# Antibody Fv substitutions against a Streptomyces DUF4232 domain-containing protein

The target is a DUF4232 domain-containing protein from an unclassified Streptomyces.

Target sequence: MRANRTRTMKTLAVATLAAGAVTLGGGITSASATTGKAAAVTCTPENTKVTVGKVSRPINHLLLEAKNTGTRACNAYFAPRLKFDNGQAFAKVWKESRPQAVVTLAPGKSAYASVLLQGEGTKAHEARTLTVHFMSSTNGSTGTTPVQVTLPKSTYTDSAIGNSYWQDTAADALVW

Starting Fv, numbered sequentially along each chain: VH: QVQLQESGPGLVKPSETLSLTCTVSGFSVTSAVLHWVRQAPGKGLEWLGVIKNAGETIYNTPFTSRLTISVDTSKNQFSLKLSSVTAADTAVYYCARSRKGAFIHWGQGTLVTVSS VL: EIVLTQSPDFQSVTPKEKVTITCRASQSIEDNLHWYQQKPDQSPKLLIKHATTLASGIPSRFSGSGSGTDFTLTINSLEAEDAATYYCQQSEDFPFTFGQGTKLEIK

Computed backbone of the complex, before any changes:
């Protein structure tokens, strides 16, 4: 049970408060927030903005960010599935990076994943694009078109490409 | 140069708490995945638990009620406490660092004997 | 939890010959299988990571193969210094687990 308390970003369904619908009729304040929170939706390319950038540490990594651009909380399930350029294989997902709880993004908040570009592979080659697949609550297809982002200049990959699960902070992502 | 080194008492009495510290150099405990592994004399390796990024811990099932792994960031150390020990806890204790699931760096190990 | 079963438990081998050690997982672990060498009174040393990738500084006579549930460590021309106990370890899921070990001796 110990780990359940360290990084849980439970549902931030504050939508009832965003309209100024503070519970004025609720006899404040022994009254708590309303119980009618909107359920979180799945994070997809349609309700996020995905970006990728270089980091100074760790070396040979990029930081992937998905920002919730919708009006409802969304869940970034499992790990992003990543393909470089026109490659047929997904990058390896590091199962040990799984967080204790699903990463839930309030509107405007971001999920992060680290991406390893090079390791002990045989030959590196330049990569220019990254295709990002979001996963459903059952670790399957969301039915949405994956998003393609442009990689930073001078990005080289080898056969050791891999990525973490989604994390709720950049720092937690970059430990991987 | 990466180094991990275990320290602590070599002898612990039954029912007391075994306490070990791993001193780390060459990387920060705040950005690493760090484990405790033990090996009873003449036996195989047993994974005890992990602390990730100086925060989240995961313990092997038999140890969830007795084991605590913690970090002292100011000293770049992480520690193991195992309560209510018995002779079955006599082992060489290793601290180790993993990357992508593989244990790439190991301490030298320290023998802890649980005896009256 | 994921059980790793090594075979054989013990093997006595002539120098310069080929040695194979197997590790079988109780469920698929993809390539999340790692091999270690441990000599008496020493810490384990990583040999192979992710089933097939040779760790830094390890002689090329060591190789690994397999995926899913069946994995093999191969030493292609045994040297006297390879006498040790060998362990497989999985990182597919917590708790991480080790095989029971294979002790390798030189005839």
């Amino acid at each position: 049970m110990r780990a359940n308390r360290t990084r849980t970003m439970k549902t931030l369904a504050v939508a009832t408060l965003a309209a100024g619908a503070v519970t004025l009729g609720g006899g404040i304040t022994s009254a708590s927030a309303t119980t009618g929170k909107a359920a979180a939706v799945t994070c997809t390319p349609e309700n996020t903005k995905v970006t990728v950038g270089k980091v100074s540490r760790p070396i040979n990594h990029l930081l992937l960010e998905a920002k919730n651009t919708g009006t409802r909380a969304c869940n970034a399930y499992f790990a992003p599935r990543l393909k470089f350029d026109n490659g047929q294989a997904f990058a390896k997902v590091w199962k040990e990076s799984r967080p204790q709880a699903v990463v839930t993004l309030a509107p405007g908040k971001s999920a992060y994943a680290s991406v390893l570009l090079q390791g002990e592979g045989t030959k590196a080659h330049e990569a220019r694009t990254l295709t990002v697949h979001f996963m459903s609550s059952t670790n399957g297809s969301t039915g949405t078109t994956p998003v393609q982002v442009t990689l930073p200049k001078s990005t080289y990959t080898d056969s050791a490409i891999g990525n973490s699960y989604w994390q709720d902070t950049a720092a937690d992502a970059l430990v991987w | 140069q990466v180094q991990l080194q275990e320290s602590g008492p070599g002898l612990v009495k039954p029912s007391e708490t075994l306490s070990l510290t791993c001193t780390v150099s060459g990387f920060s405990v705040t950005s690493a995945v760090l484990h405790w592994v033990r090996q009873a004399p003449g036996k195989g390796l047993e994974w005890l638990g992990v602390i990730k990024n100086a925060g989240e811990t995961i313990y092997n099932t038999p140890f969830t009620s007795r084991l605590t792994i913690s970090v002292d960031t100011s000293k770049n150390q992480f520690s193991l406490k195992l309560s209510s020990v018995t002779a079955a806890d006599t082992a060489v204790y290793y601290c180790a660092r993993s990357r992508k699931g593989a244990f790439i760096h190991w301490g030298q190990g320290t023998l802890v004997t649980v005896s009256s | 939890e994921i059980v790793l079963t090594q075979s054989p438990d013990f093997q006595s081998v002539t120098p310069k010959e080929k040695v194979t050690i197997t590790c079988r997982a109780s469920q698929s672990i993809e390539d999340n299988l790692h091999w270690y060498q441990q000599k008496p009174d020493q810490s384990p040393k990583l040999l192979i990571k992710h089933a097939t990738t040779l760790a830094s500084g390890i002689p090329s006579r060591f190789s690994g193969s397999g995926s899913g549930t069946d994995f093999t460590l191969t030493i292609n021309s045994l040297e006297a210094e390879d006498a040790a106990t060998y362990y497989c370890q999985q990182s597919e899921d917590f708790p991480f687990t080790f095989g029971q070990g294979t002790k390798l001796e030189i005839k």

All structures and binding outcomes described here are computed, and none has been measured.

## The light-chain loops

The first candidate carries light E30Y/N32W, and its predicted complex with the target is far looser than that of the starting Fv, which serves as the template until a better design replaces it. In the template's CDR-L1, light Glu30 forms a salt bridge with target Lys95, and light Asn32 hydrogen-bonds to target Lys92. With the aromatic residues in place, the Fv cannot be positioned reliably on the target. Lost charge pairing and added bulk are both plausible causes, and neither substitution can be singled out.

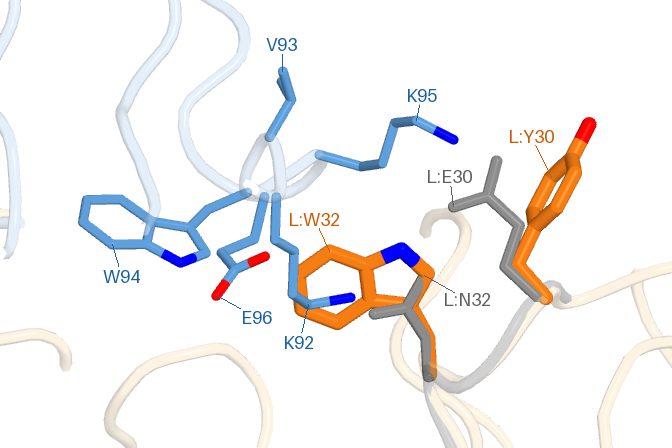
Light E30Y/N32W laid onto the template's pose beside target Lys92, Trp94, Lys95 and Glu96, with old side chains in gray, new ones in orange and target residues in blue. Dashes in these pictures mark polar contacts in a single prediction; a bond that most other predictions lack is treated as absent in the text.

Given light S91R, the candidate is expected to fall far short of the template in binding the target. Light Ser91, in CDR-L3, only grazes target Glu96. An arginine might in principle pair with that carboxylate, yet no dependable binding mode emerges, which suggests that the site lacks room for so long a side chain.

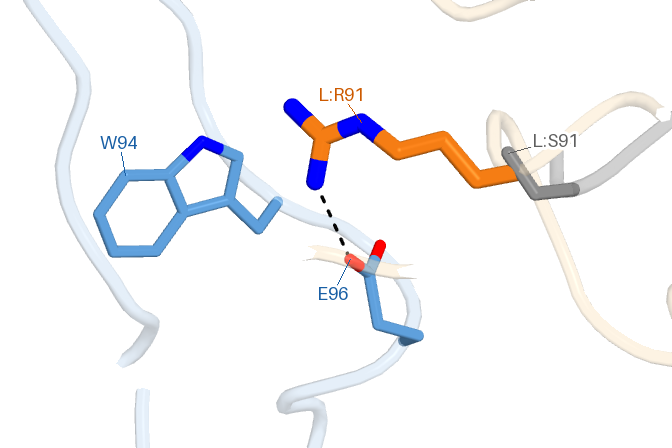
Light S91R with target Trp94 and Glu96.

## CDR-H2 and the CDR3 loops

Heavy E56N/K100L produces much weaker predicted binding. In the template, heavy Glu56 of CDR-H2 rests against target Gln100, while heavy Lys100 of CDR-H3 lies against target Trp94 and hydrogen-bonds to the backbone of target Trp176. The candidate's own placement is uncertain. Leucine could offer the tryptophan a nonpolar surface, but its side chain cannot donate a hydrogen bond. That may matter, although the simultaneous change at heavy position 56 prevents a firm attribution.

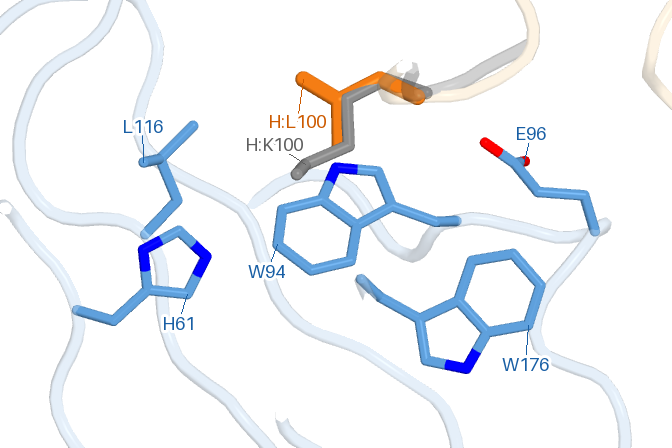
Heavy K100L among target His61, Trp94, Glu96, Leu116 and Trp176.

With heavy T57R/G101T, the modelled Fv appears to bind far less tightly than the template. Heavy Thr57 has no persistent partner on the target at this stage, whereas heavy Gly101 uses its backbone to hydrogen-bond to target Glu96. The candidate yields no trustworthy pose. A branched threonine may distort a loop geometry that glycine permits, though the new arginine could also contribute.

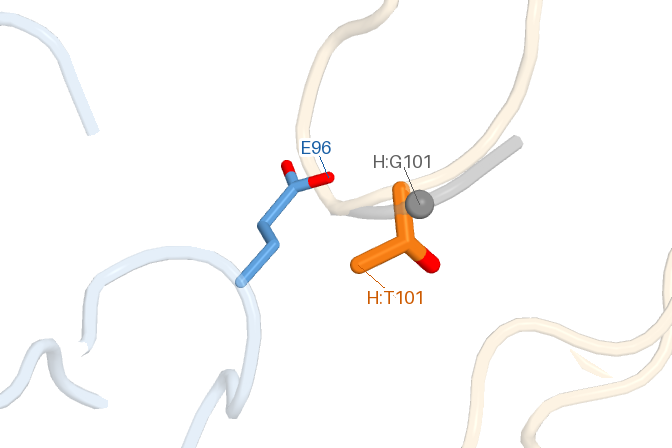
Heavy G101T next to target Glu96.

The complex formed by the Fv bearing heavy E56W/light S91Y is predicted to be looser than the template's, though the decline is less severe than the preceding ones. Large rings replace the glutamate that lies against target Gln100 and the serine at the edge of target Glu96, and the binding orientation becomes ill defined. Crowding at either site could be responsible. Both larger replacements for light Ser91 accompany poorer predictions, which is consistent with limited space there.

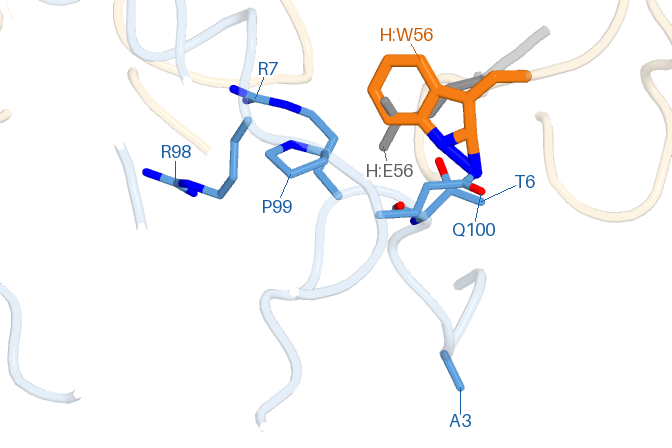
Heavy E56W near target Arg7, Arg98, Pro99 and Gln100.

Given heavy Y59D, the candidate is expected roughly to equal the template in binding. Neither the tyrosine nor the aspartate keeps a stable contact with the target, which probably explains why this CDR-H2 position accepts such a large change in size and charge. The substitution is not retained.

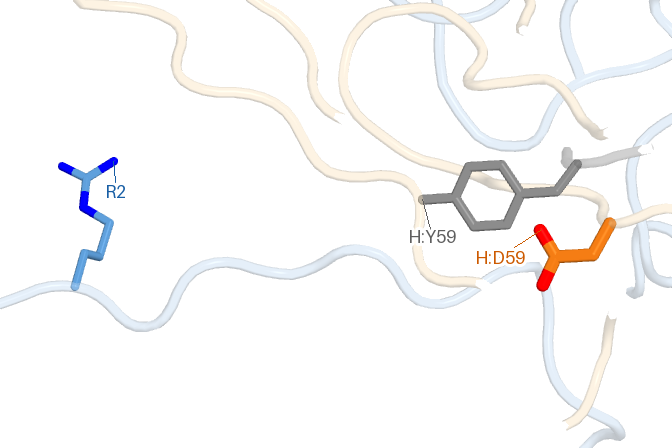
Heavy Y59D with target Arg2.

The computed effect of heavy K52T is much weaker binding. Heavy Lys52 reaches from CDR-H2 to hydrogen-bond with the backbone of target Glu96 and Arg98, and it also leans on target Trp176. With threonine, no convincing arrangement of the complex is found. The short side chain presumably can neither reach those backbone carbonyls nor cover the tryptophan as the lysine's methylene groups do.

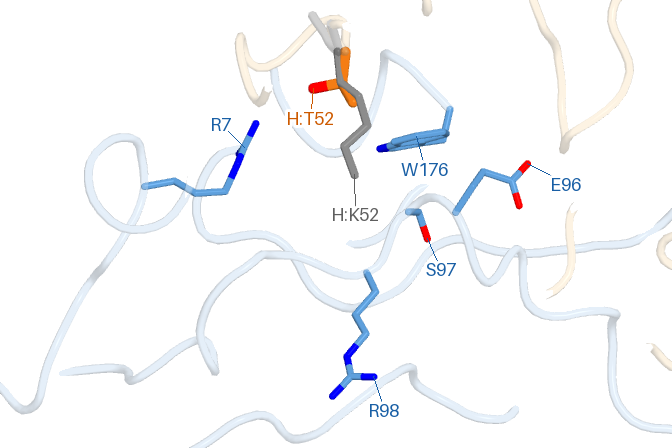
Heavy K52T laid onto the template's pose, with target Glu96, Ser97, Arg98 and Trp176.

With heavy K100H, the Fv is predicted to bind far more tightly, and this candidate becomes the template. Heavy His100 preserves the lysine's contact with target Trp94 and its hydrogen bond to the backbone of target Trp176, while its own backbone now bonds to target Glu96. Elsewhere, heavy Arg99 gains a hydrogen bond to the backbone of target Trp176, and light His50 settles against target Lys92. Imidazole combines a flat face, suited to an aromatic neighbour, with nitrogens that can hydrogen-bond. Being shorter and less flexible than lysine, histidine may also seat CDR-H3 more closely, which would account for the contacts gained by other residues.

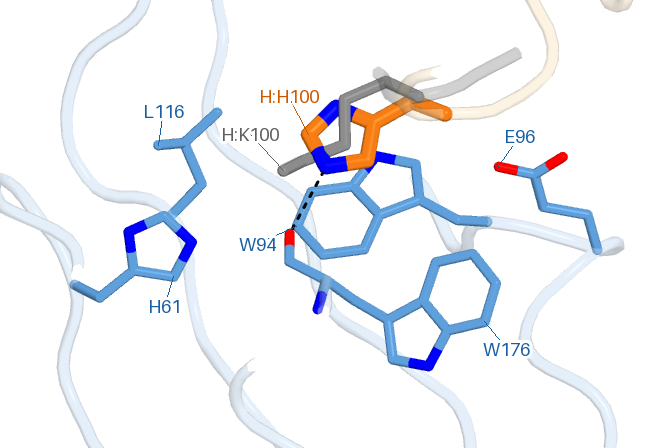
Heavy K100H among target His61, Trp94, Glu96, Leu116 and Trp176.

When heavy G101N is added to this new template, the modelled complex is far looser. The backbone of heavy Gly101 bonds to target Glu96, as that of heavy His100 now does, but with asparagine the Fv has no well-supported placement. Because this substitution is made alone, it strengthens the earlier suspicion about threonine: the loop probably needs either glycine's conformational freedom or the space left by its missing side chain.

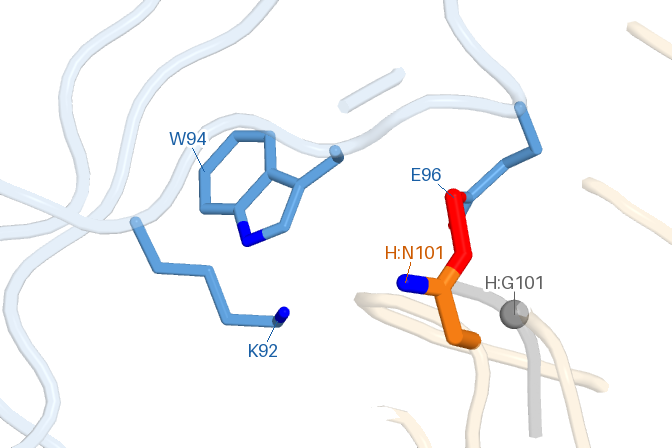
Heavy G101N with target Lys92, Trp94 and Glu96.

Given heavy K52R/E56D, the candidate is expected to surpass the template in binding, and both substitutions are carried forward alongside heavy His100. Heavy Arg52 keeps the hydrogen bonds to the backbone of target Glu96 and Arg98, together with the contact on target Trp176. Heavy Glu56 had been lying against target Gln100 and bonding to both its side chain and its backbone. The shorter Asp56 retains only the side-chain bond, while heavy Ile58 now comes into contact with that glutamine. Arginine, unlike threonine, preserves reach and positive charge, and its planar guanidinium group may suit the carbonyls and tryptophan especially well. The gain nevertheless belongs to the pair, since the rearrangement around target Gln100 could matter as much.

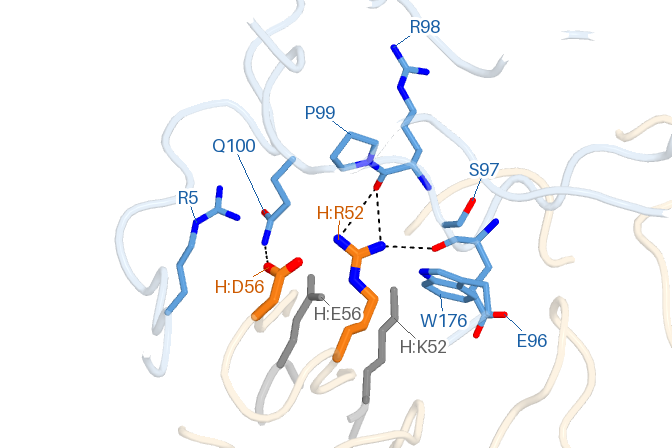
Heavy K52R/E56D with target Glu96, Arg98, Gln100 and Trp176.

## The rim and centre of the interface

Heavy A32F/light H50D leads to weaker predicted binding than that of the updated template. Heavy Ala32, in CDR-H1, brushes target Val175, but the phenylalanine finds no lasting contact. In CDR-L2, light Asp50 stays against target Lys92 as the histidine did and adds a salt bridge to it. Meanwhile, heavy Asn53 shifts its packing from target Asp172 to Val175. These contacts do not clearly explain the decline, and they show that a new salt bridge need not improve the design as a whole.

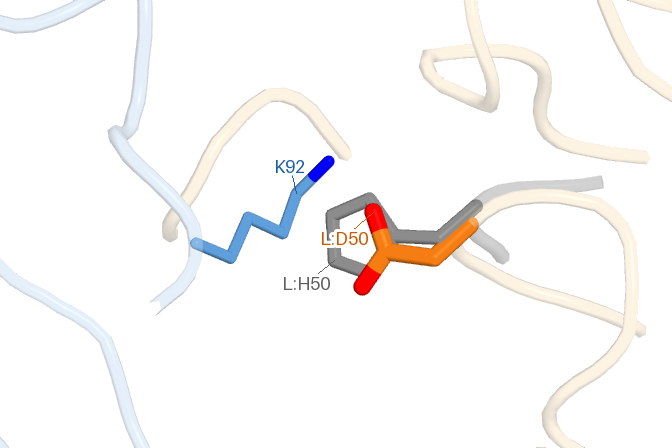
Light H50D beside target Lys92.

With heavy R52K/H100K, the Fv appears in the model to bind far less tightly. Restoring both lysines leaves heavy Asp56 as the only difference from the starting Fv. The template's hold on target Trp94, Glu96, Arg98 and Trp176 gives way to an uncertain pose. This agrees with the benefit seen for histidine alone and suggests that Asp56 cannot sustain the improvement by itself, but it does not isolate the arginine's contribution.

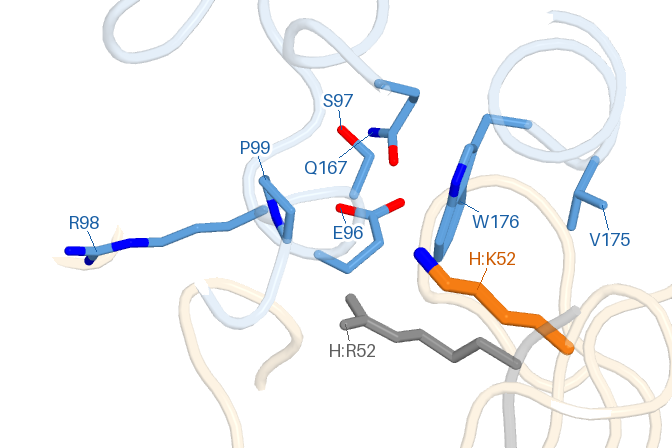
Heavy R52K with target Glu96, Arg98, Val175 and Trp176.

The complex bearing heavy G55A/light N32D is predicted to be about as tight as the template's, and the pair is not adopted. Heavy position 55 has no sustained target contact as either glycine or alanine. Light Asp32 replaces the asparagine's hydrogen bond to target Lys92 with salt bridges to target Lys92 and Lys95, and heavy Asn53 picks up a contact with target Val175. Those lysines already have acidic partners in light Glu30, Asp31 and Glu92, so a further carboxylate may gain little once desolvation and repulsion from its neighbours are paid for.

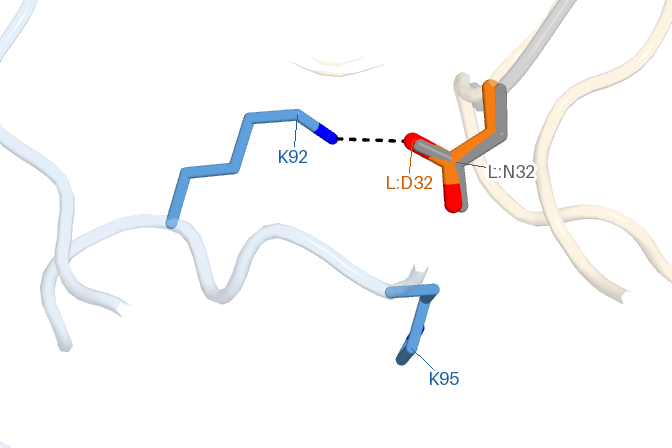
Light N32D with target Lys92 and Lys95.

Given heavy G55S, the candidate is expected approximately to match the template, which again stays unchanged. Serine, like glycine, makes no steady contact from this CDR-H2 position. Heavy Asn53 trades its packing against target Asp172 for Val175, and framework residue light Lys49 recovers a salt bridge to target Glu120 that was present in the starting Fv. These shifts have no evident net effect, and the position seems tolerant of small residues.

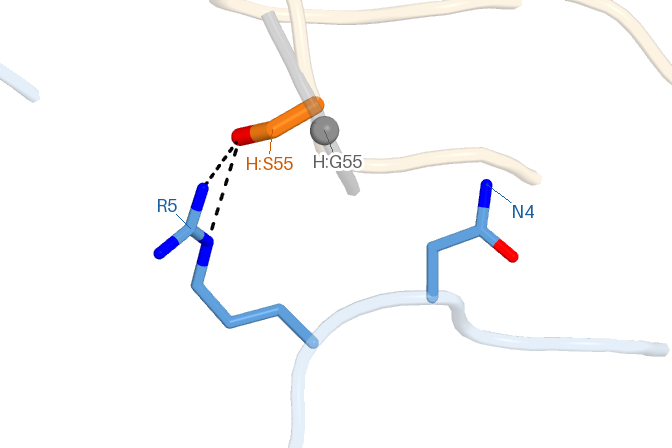
Heavy G55S with target Asn4 and Arg5.

What heavy V33W produces is much weaker computed binding. Heavy Val33, in CDR-H1, sits against target Trp176, and with tryptophan in its place no reliable complex is obtained. Target Trp176 is also engaged by heavy Arg52, Arg99 and His100, so a bulky indole probably crowds a site that valine already fills adequately.

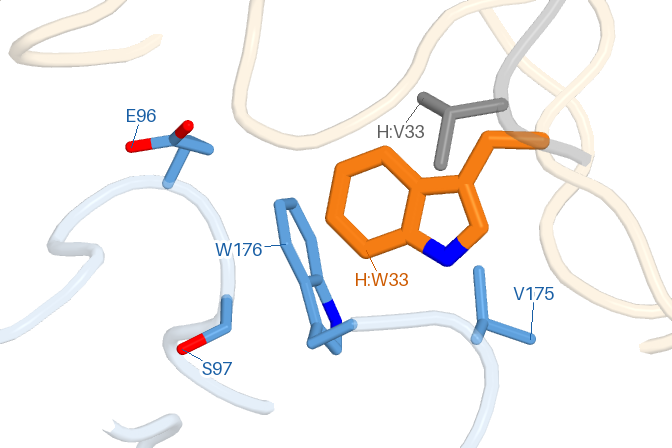
Heavy V33W with target Glu96, Ser97, Val175 and Trp176.

## The interface as a whole

The best design carries heavy K52R/E56D/K100H with an unchanged light chain. It is predicted to bind far better than the starting Fv, and its interface is modelled with confidence.

Final Fv: VH: QVQLQESGPGLVKPSETLSLTCTVSGFSVTSAVLHWVRQAPGKGLEWLGVIRNAGDTIYNTPFTSRLTISVDTSKNQFSLKLSSVTAADTAVYYCARSRHGAFIHWGQGTLVTVSS VL: EIVLTQSPDFQSVTPKEKVTITCRASQSIEDNLHWYQQKPDQSPKLLIKHATTLASGIPSRFSGSGSGTDFTLTINSLEAEDAATYYCQQSEDFPFTFGQGTKLEIK

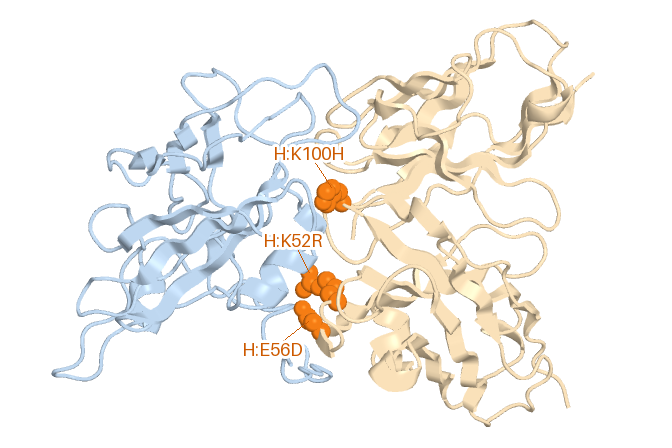
The whole final complex, with the target in pale blue, the Fv in pale orange and the side chains of heavy K52R/E56D/K100H as orange spheres.

The predictions favor a binder centred on target Trp94, Glu96 and Trp176. The clearest preference is for histidine at heavy position 100, where it offers both ring packing and hydrogen bonding, followed in the loop by glycine at 101. Heavy position 52 calls for a long, cationic hydrogen-bond donor and does best as arginine paired with heavy Asp56, while heavy position 33 suits a compact hydrophobic residue. Heavy Ser98 and light Phe94 and Phe96 complete the surroundings of target Glu96, and heavy Arg99 bonds to the backbone of target Val175 and Trp176.

Around this centre, heavy Asn53 meets target Asp172, and heavy Asp56, Thr57 and Ile58 engage target Gln100. Target Lys92 and Lys95 are matched by acidic and polar side chains at light positions 30, 31, 32, 50 and 92, although candidates with additional acids there show no predicted gain. Heavy positions 55 and 59 accept the replacements tried without benefiting from them. The predictions argue against shortening heavy residue 52 to threonine, giving heavy residue 101 a side chain, placing bulky residues at heavy 33 or light 91, and making light 30 and 32 aromatic together.